# Designing a minibinder against a Deinococcus PqqD family protein

A methionine on an exposed strand lay at the centre of this site on the target, a PqqD family protein from Deinococcus. The starting design, an 89-residue minibinder, paired its second strand with that strand, laid two helices across the neighbouring sheet, and reached the target's helices with two hydrophobic side chains. All structures and binding outcomes described here were computed, and none was measured.

Target sequence: MTLKDSWEAHPDVLVTDLGDELVLLDPRRGEMYSVTGAGSAAWRALPGDLAHLTGAVTAAYDVDAARAGEDLRTLLAELEARGLVWNCQTG

Starting binder sequence: DKKEKKKKKEQKKLLKKMIKLVKKYQKKEGQSIIQIGGFDVFILSFPKAIKLRNVLMLFFYAQKNKIDEEKIIKKLEETLEEFEKMIKQ

Folding the sequences together gives this model.
């Protein structure tokens, strides 16, 4: 048994899929976001830990895995600060 | 099936046009873009477009609640035309 870092979309976030773009609505704050490219690949892979999400990005885009993982950690922290995702640790 | 596919395709086109126009205008107004590495996340603030934003929120709720979207899509189309007219001034 190990502690697992699992990221999840907040259940209240609403999503409209435009194909190459996701539009997110946080109804609690009335805020909307456009997520494209590698960001949309990461969002579509939720829920999962950082390794899972990084794998989804590198499977879809020709980017360095270590760099993608670092950038994803930063993105997830920002999304968490805005209430769009949350980190559910199990242990 | 064919009619439903065409309807959804037209809805997607309208939404893409709307988001593109909002992002273009928002960039002209100097609004921030969250860009983290290769990940583009754009905050949609809808400057001077509160009506458009509110109608889009109704569309999200209609999708979630499986309510007929047709009247909302027509309202979105009308409101988008008003927005286009305003930003061309």
């Amino acid at each position: 048994m190990t502690l697992k870092d699992s990221w999840e979309a907040h259940p209240d976030v609403l999503v409209t899929d435009l194909g190459d773009e996701l539009v997110l609505l946080d109804p609690r704050r009335g805020e909307m976001y456009s997520v494209t490219g590698a960001g949309s690949a990461a969002w579509r892979a939720l829920p999962g830990d950082l390794a899972h999400l990084t794998g989804a990005v590198t499977a879809a885009y020709d980017v360095d895995a270590a760099r993608a993982g670092e950038d994803l950690r930063t993105l997830l922290a920002e999304l968490e600060a805005r209430g769009l995702v949350w980190n559910c640790q199990t242990g | 099936d064919k009619k439903e596919k065409k309807k959804k395709k037209e809805q997607k086109k309208l939404l893409k046009k709307m988001i593109k126009l909002v992002k273009k205008y928002q960039k002209k107004e100097g609004q921030s873009i969250i860009q983290i590495g290769g990940f583009d996340v754009f905050i949609l603030s809808f400057p001077k477009a509160i009506k458009l934003r509110n109608v889009l929120m109704l569309f999200f709720y209609a999708q979630k609640n499986k309510i007929d979207e047709e009247k909302i899509i027509k309202k979105l189309e009308e409101t988008l035309e008003e927005f286009e007219k305003m930003i061309k001034q």

## The first helix and the paired strand

The first variant carried L15F, at a leucine in the binder's first helix that rested against target L18. It came out far behind the starting design in the prediction. The phenylalanine hardly reached L18, and binder R53 lost its hydrogen bond to the backbone of target G30. The ring probably fitted poorly enough to unsettle distant contacts.

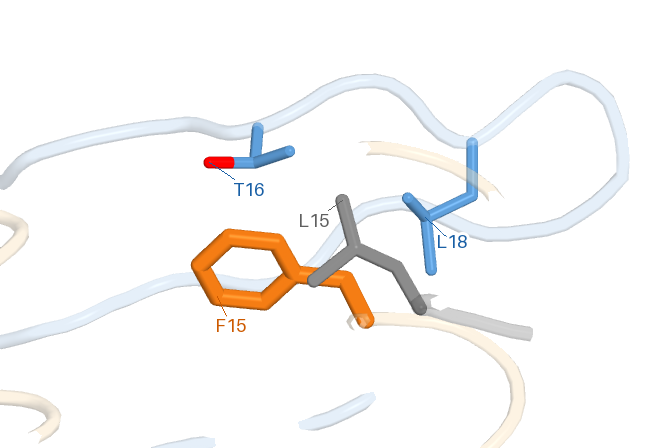
L15F beside target T16 and L18, with the old side chain gray, the new one orange and target residues blue. Throughout, dashed lines are the polar contacts of just the one model drawn; the text counts only contacts that most of the models share.

D1S and K2A changed two residues with no lasting target contact, while I43P replaced a second-strand isoleucine lying against target Y33. This variant came out ahead in the prediction and became the best design so far, carrying all three mutations forward. P43 still touched Y33. Proline may have stiffened the end of the strand, but the contacts did not explain the gain, and no mutation was tested alone.

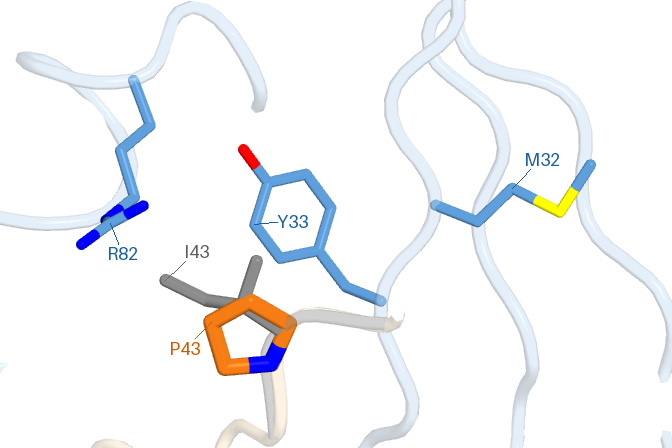
I43P with target M32, Y33 and R82.

## The face of the target's sheet

K12Q, I19W and L56Y altered helix residues that touched target L18, V23 and M32, respectively. The prediction put the variant far behind the best design so far. It could not be placed reliably on the target, perhaps because two larger aromatics crowded the sheet.

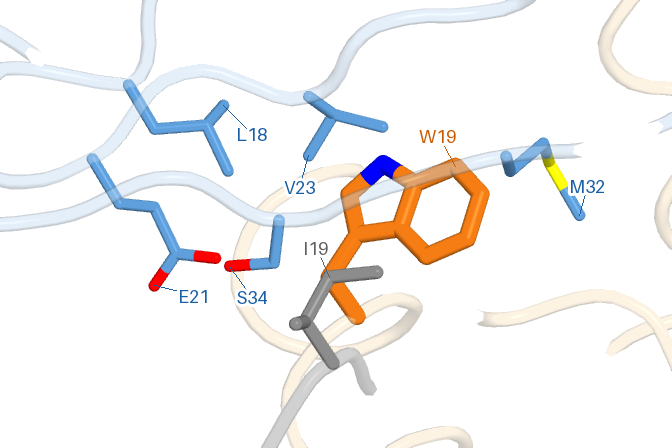
I19W with target L18, E21, V23, M32 and S34.

The next variant combined L44Q, F60W and Q63L. Binder L44 had covered target M32, Y33 and S34 and made a backbone hydrogen bond with M32. In the second helix, F60 had covered target L14, V15, T16, V23 and L25, and Q63 had hydrogen-bonded to T16. The combination fell far behind, with no dependable binding arrangement. A polar group at 44, excess bulk at 60 or the missing amide at 63 could each have contributed.

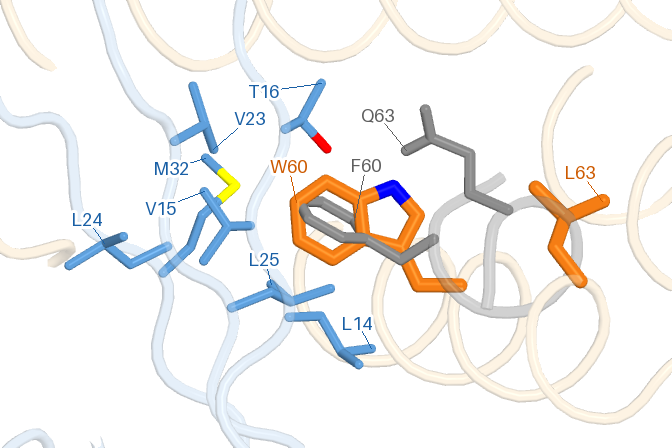
F60W and Q63L near target L14, T16, V23 and L25.

## The target's helices and the rim of the sheet

I36Y, F39Y and L44F came together. Binder I36 had touched target T74, L75 and E78, F39 had nestled among A38, G39, D71, L72 and L75, and L44 had covered the M32 strand. In the prediction, this variant came out far behind. Y36 only grazed D71, Y39 lost D71 and L72, and F44 lost Y33, suggesting that the larger side chains could not seat as deeply.

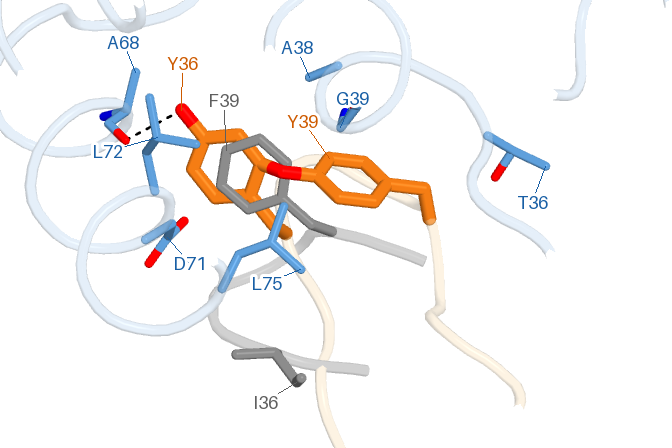
F39Y and I36Y near target A38, G39, D71, L72 and L75.

L15R, F59Y and K64M changed helix residues that met target L18, T16 and L14, respectively. The variant finished far behind, and its position on the target was uncertain. A charge against the nonpolar L18 was one plausible cause.

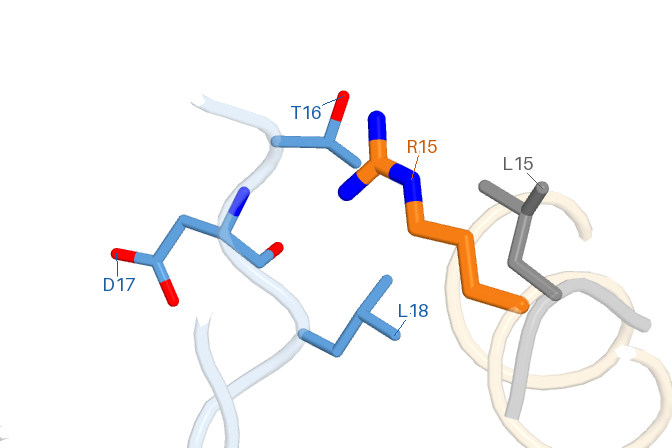
L15R, laid onto the earlier design's pose, with target T16, D17 and L18.

I36A and V41A shortened two strand residues, the first touching the target's L75 helix and the second target Y33 and V35. The pair came out far behind in the prediction. A36 kept only L75, A41 kept only Y33, and the binder shifted, losing hydrogen bonds to target L18 and S34. The two branched side chains had probably helped hold it in place.

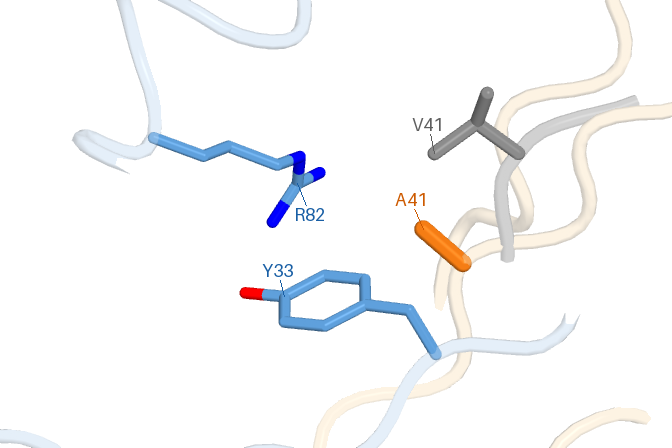
V41A with target Y33 and R82, the old binder laid onto the new pose.

K64Q removed the charge from a second-helix lysine that leaned on target L14. That alone left the design far behind in the prediction. Glutamine still touched L14, but binder F60 lost target L14 and V15 and met M32 instead. Lysine's length or charge may have helped position this helix.

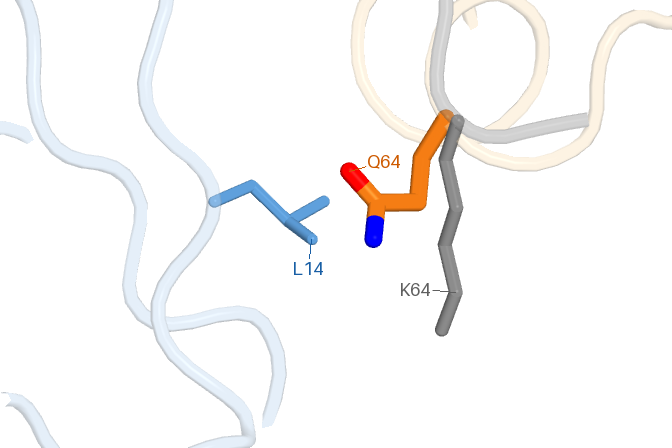
K64Q beside target L14.

## The paired strand and its flanking helices

L15K, V41L and F60I changed three hydrophobic contacts, with target L18, with Y33 and V35, and with the sheet around V23 and L25. The result was far behind, and the model settled on no convincing complex. Lysine may have suited L18 poorly, though its effect could not be separated from the others.

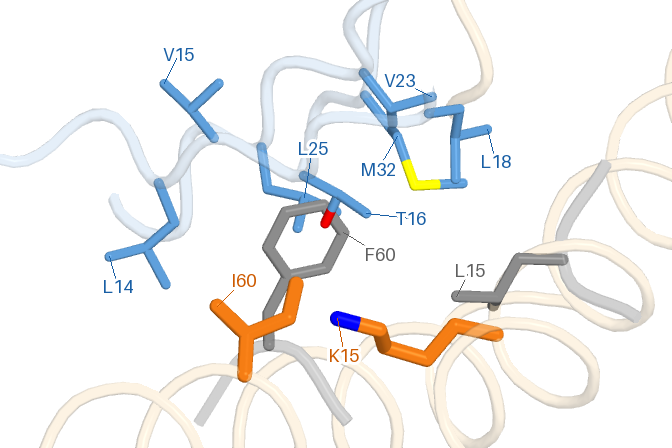
F60I and L15K near target L14, T16, L18, V23 and L25.

F42Y, L44Y and L56Y introduced three tyrosines. Binder F42 and L44 had made backbone hydrogen bonds with target S34 and M32, and L56 had pressed on M32. The prediction placed this variant far behind, without a trustworthy docking. Bulky rings with hydroxyl groups were possibly hard to bury around the methionine.

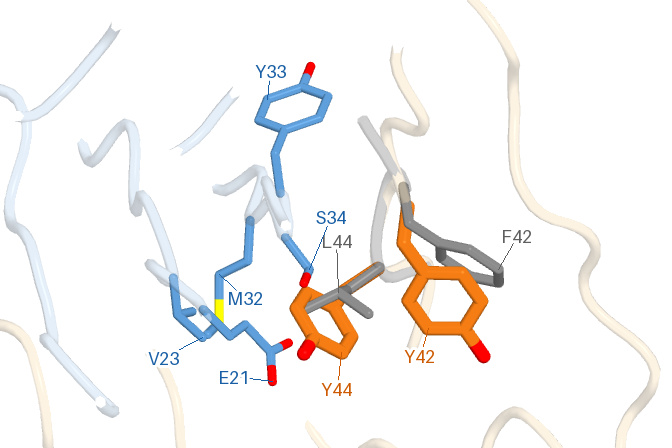
L44Y and F42Y with target E21, V23, M32, Y33 and S34.

K16F replaced a first-helix lysine that touched target L18 and hydrogen-bonded to its backbone. It came out far behind. Phenylalanine kept the contact but could not donate the bond, and the second helix lost contacts with target M32 and V15. That wider rearrangement may have mattered more than the bond itself.

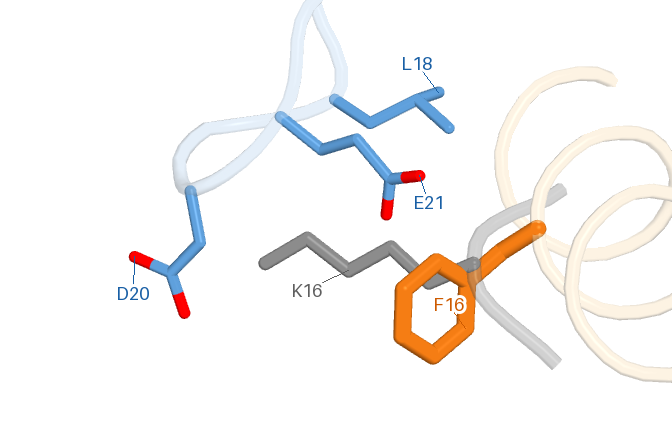
K16F with target L18, D20 and E21.

F42Q changed the residue whose backbone paired with target S34. The variant came out behind in the prediction, though by less than the earlier setbacks. The backbone hydrogen bond survived, and the contacts offered no explanation.

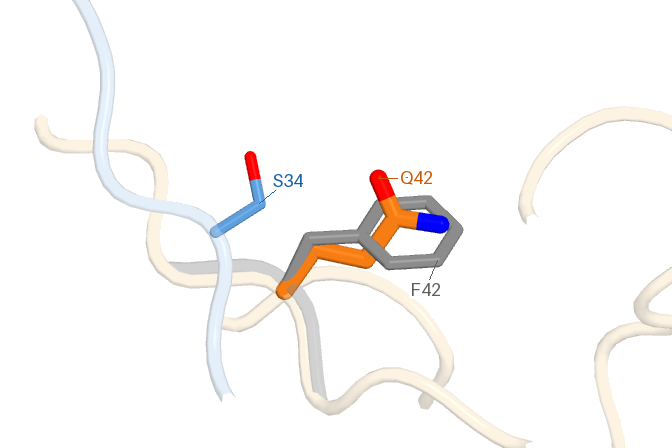
F42Q beside target S34.

K23E reversed the charge of a lysine that formed a salt bridge with target E21 and a hydrogen bond with S34, while G38P changed a loop glycine that grazed target D71. Together they landed far behind. P38 met target V63 and D71, but E23 now sat close to the equally negative E21. Repulsion was the likeliest cause, although proline could also have strained the loop.

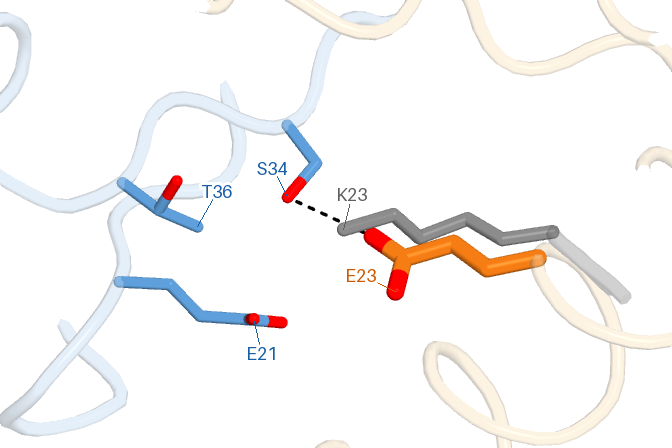
K23E with target E21, S34 and T36.

## The surfaces around target L75, L18 and Y33

I36T and D40G altered the isoleucine on target T74, L75 and E78 and an aspartate that only brushed target S34, V35 and T36. The prediction left this pair far behind. G40 made a backbone hydrogen bond with target T36, but the binder's new threonine merely skimmed D71. Lost hydrophobic contact or a floppier strand may have outweighed the bond.

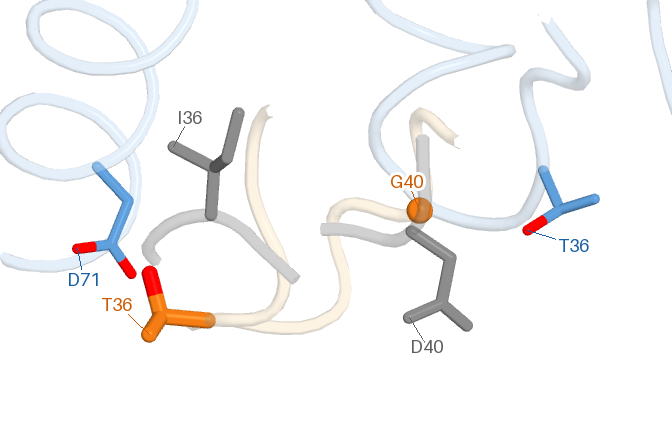
I36T and D40G with target T36 and D71, the old binder laid onto the new pose.

L15W put tryptophan in place of the leucine against target L18. It came out far behind in the prediction, even though the ring touched both T16 and L18. The contacts did not account for this, but together with L15F it suggested a position ill suited to aromatics.

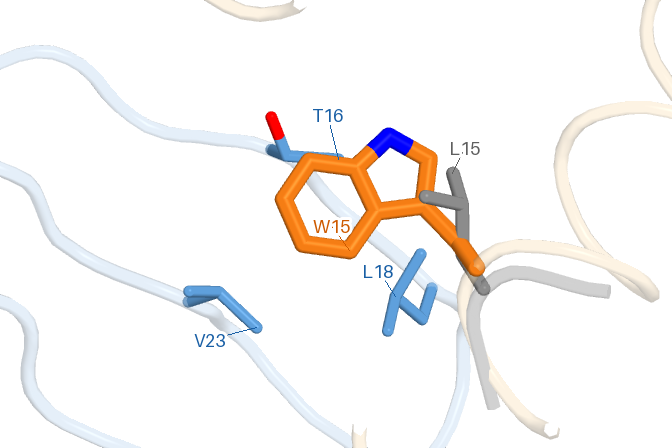
L15W with target T16, L18 and V23.

V41L, this time alone, lengthened the strand residue touching target Y33 and V35. The variant came out ahead in the prediction and became the best design so far. Leucine kept Y33 and exchanged V35 for L79, so its extra reach probably tied the paired strand to the target's helix. The earlier setback with V41L therefore likely came from L15K, F60I or both.

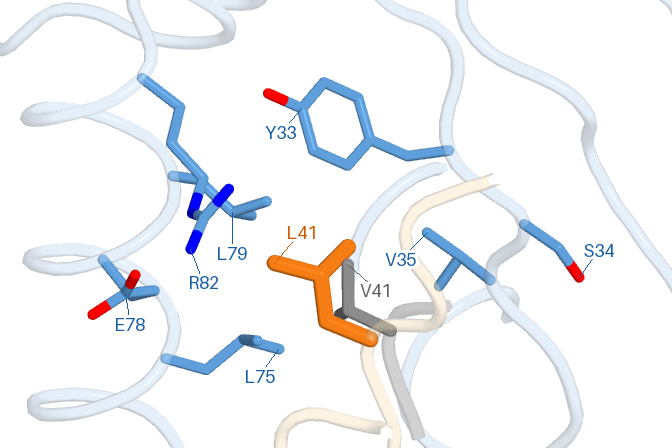
V41L near target Y33, V35, L75 and L79.

I36K and L41N made two residues polar, the isoleucine now on target D71, T74 and L75 and the new leucine on Y33 and L79. This design dropped far behind. K36 held no stable contact and N41 scarcely reached target R82, consistent with L75 and L79 preferring nonpolar partners.

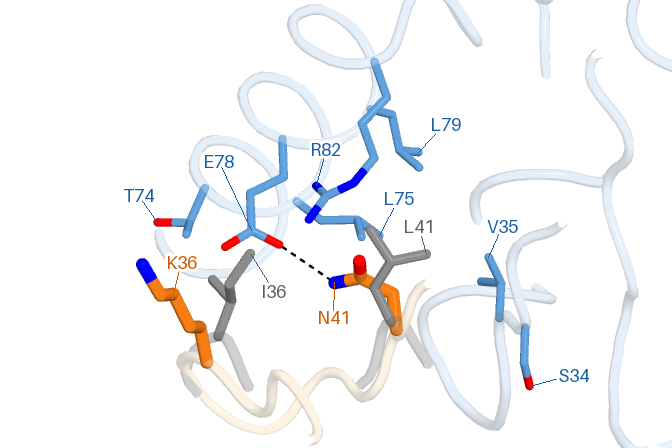
L41N and I36K near target T74, L75, L79 and R82.

## The centre of the sheet and the M32 strand

F42E and F60A removed two rings, one touching target S34 and the other spanning L14, V15, T16, V23 and L25. The prediction put the pair ahead, and both mutations joined the best design so far. E42 kept the backbone bond to S34, and A60 touched only L14 and L25. Binder I19, L44 and R53 gained contacts with target L18, V23 and M32, respectively, while K16 and Q63 lost their hydrogen bonds. Alanine may have let the binder settle differently on the sheet, but neither mutation could be credited alone.

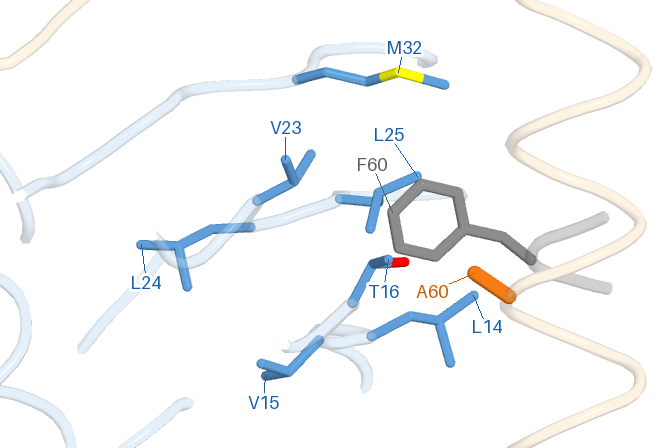
F60A near target L14, V15, T16, V23 and L25.

I34L changed a first-strand residue that grazed target E78 and R82, and L44T replaced the leucine covering target V23, M32, Y33 and S34. The variant came out far behind in the prediction, with no reliable placement. Threonine was plausibly too short and polar for that patch, though I34L may have contributed.

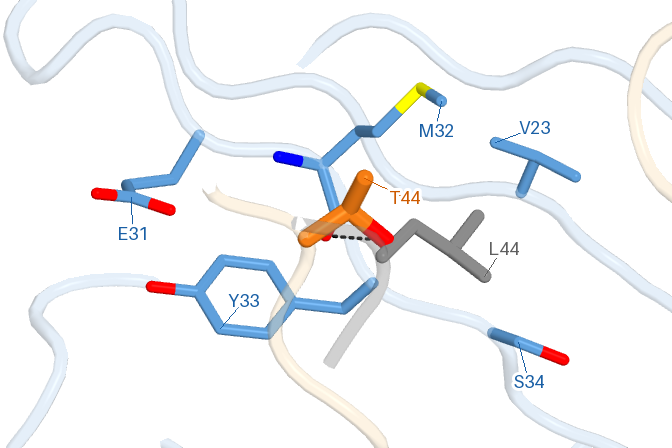
L44T with target V23, E31, M32, Y33 and S34.

## The whole interface

The best design overall carried D1S, K2A, V41L, F42E, I43P and F60A. It came out far ahead of the start in the prediction, with a confidently modelled interface.

Final binder sequence: SAKEKKKKKEQKKLLKKMIKLVKKYQKKEGQSIIQIGGFDLEPLSFPKAIKLRNVLMLFAYAQKNKIDEEKIIKKLEETLEEFEKMIKQ

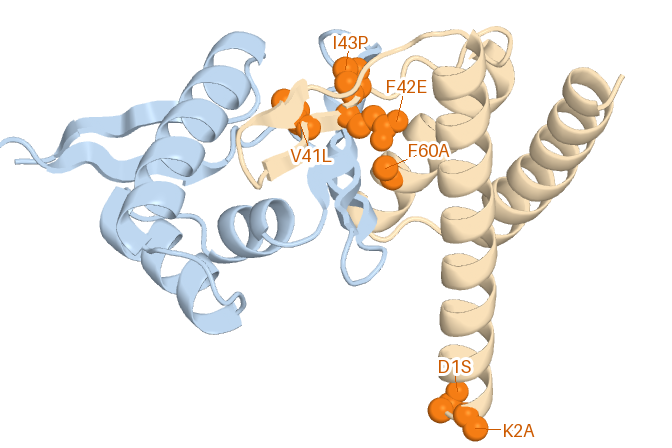
The final complex, with the target pale blue, the binder pale orange and side chains that differ from the start as orange spheres.

The predictions favored a binder whose backbone paired with target S34 and M32 through positions 42 and 44, surrounded by closely fitting hydrophobic side chains. Binder I36 and F39 met the target's helices, L41 bridged Y33 and L79, L15 and I19 covered L18, and L44, F46, L56 and M57 enclosed M32. At the rim, lysines were favored at 16, at 23 opposite target E21, and at 64, which in the final model hydrogen-bonded to the backbone of target P11. Proline at 43, glutamate at 42 and alanine at 60 were favored only as parts of combinations.

The predictions argued against aromatics at binder positions 15 and 16 and glutamine at 42 or 64. Combined mutations also cautioned against replacing I36 or L44, making 41 small or polar, putting a charge at 15, and facing target E21 with an acid. Fit appeared to matter more than size, since a modest extension at 41 helped while every variant that added an aromatic ring came out behind.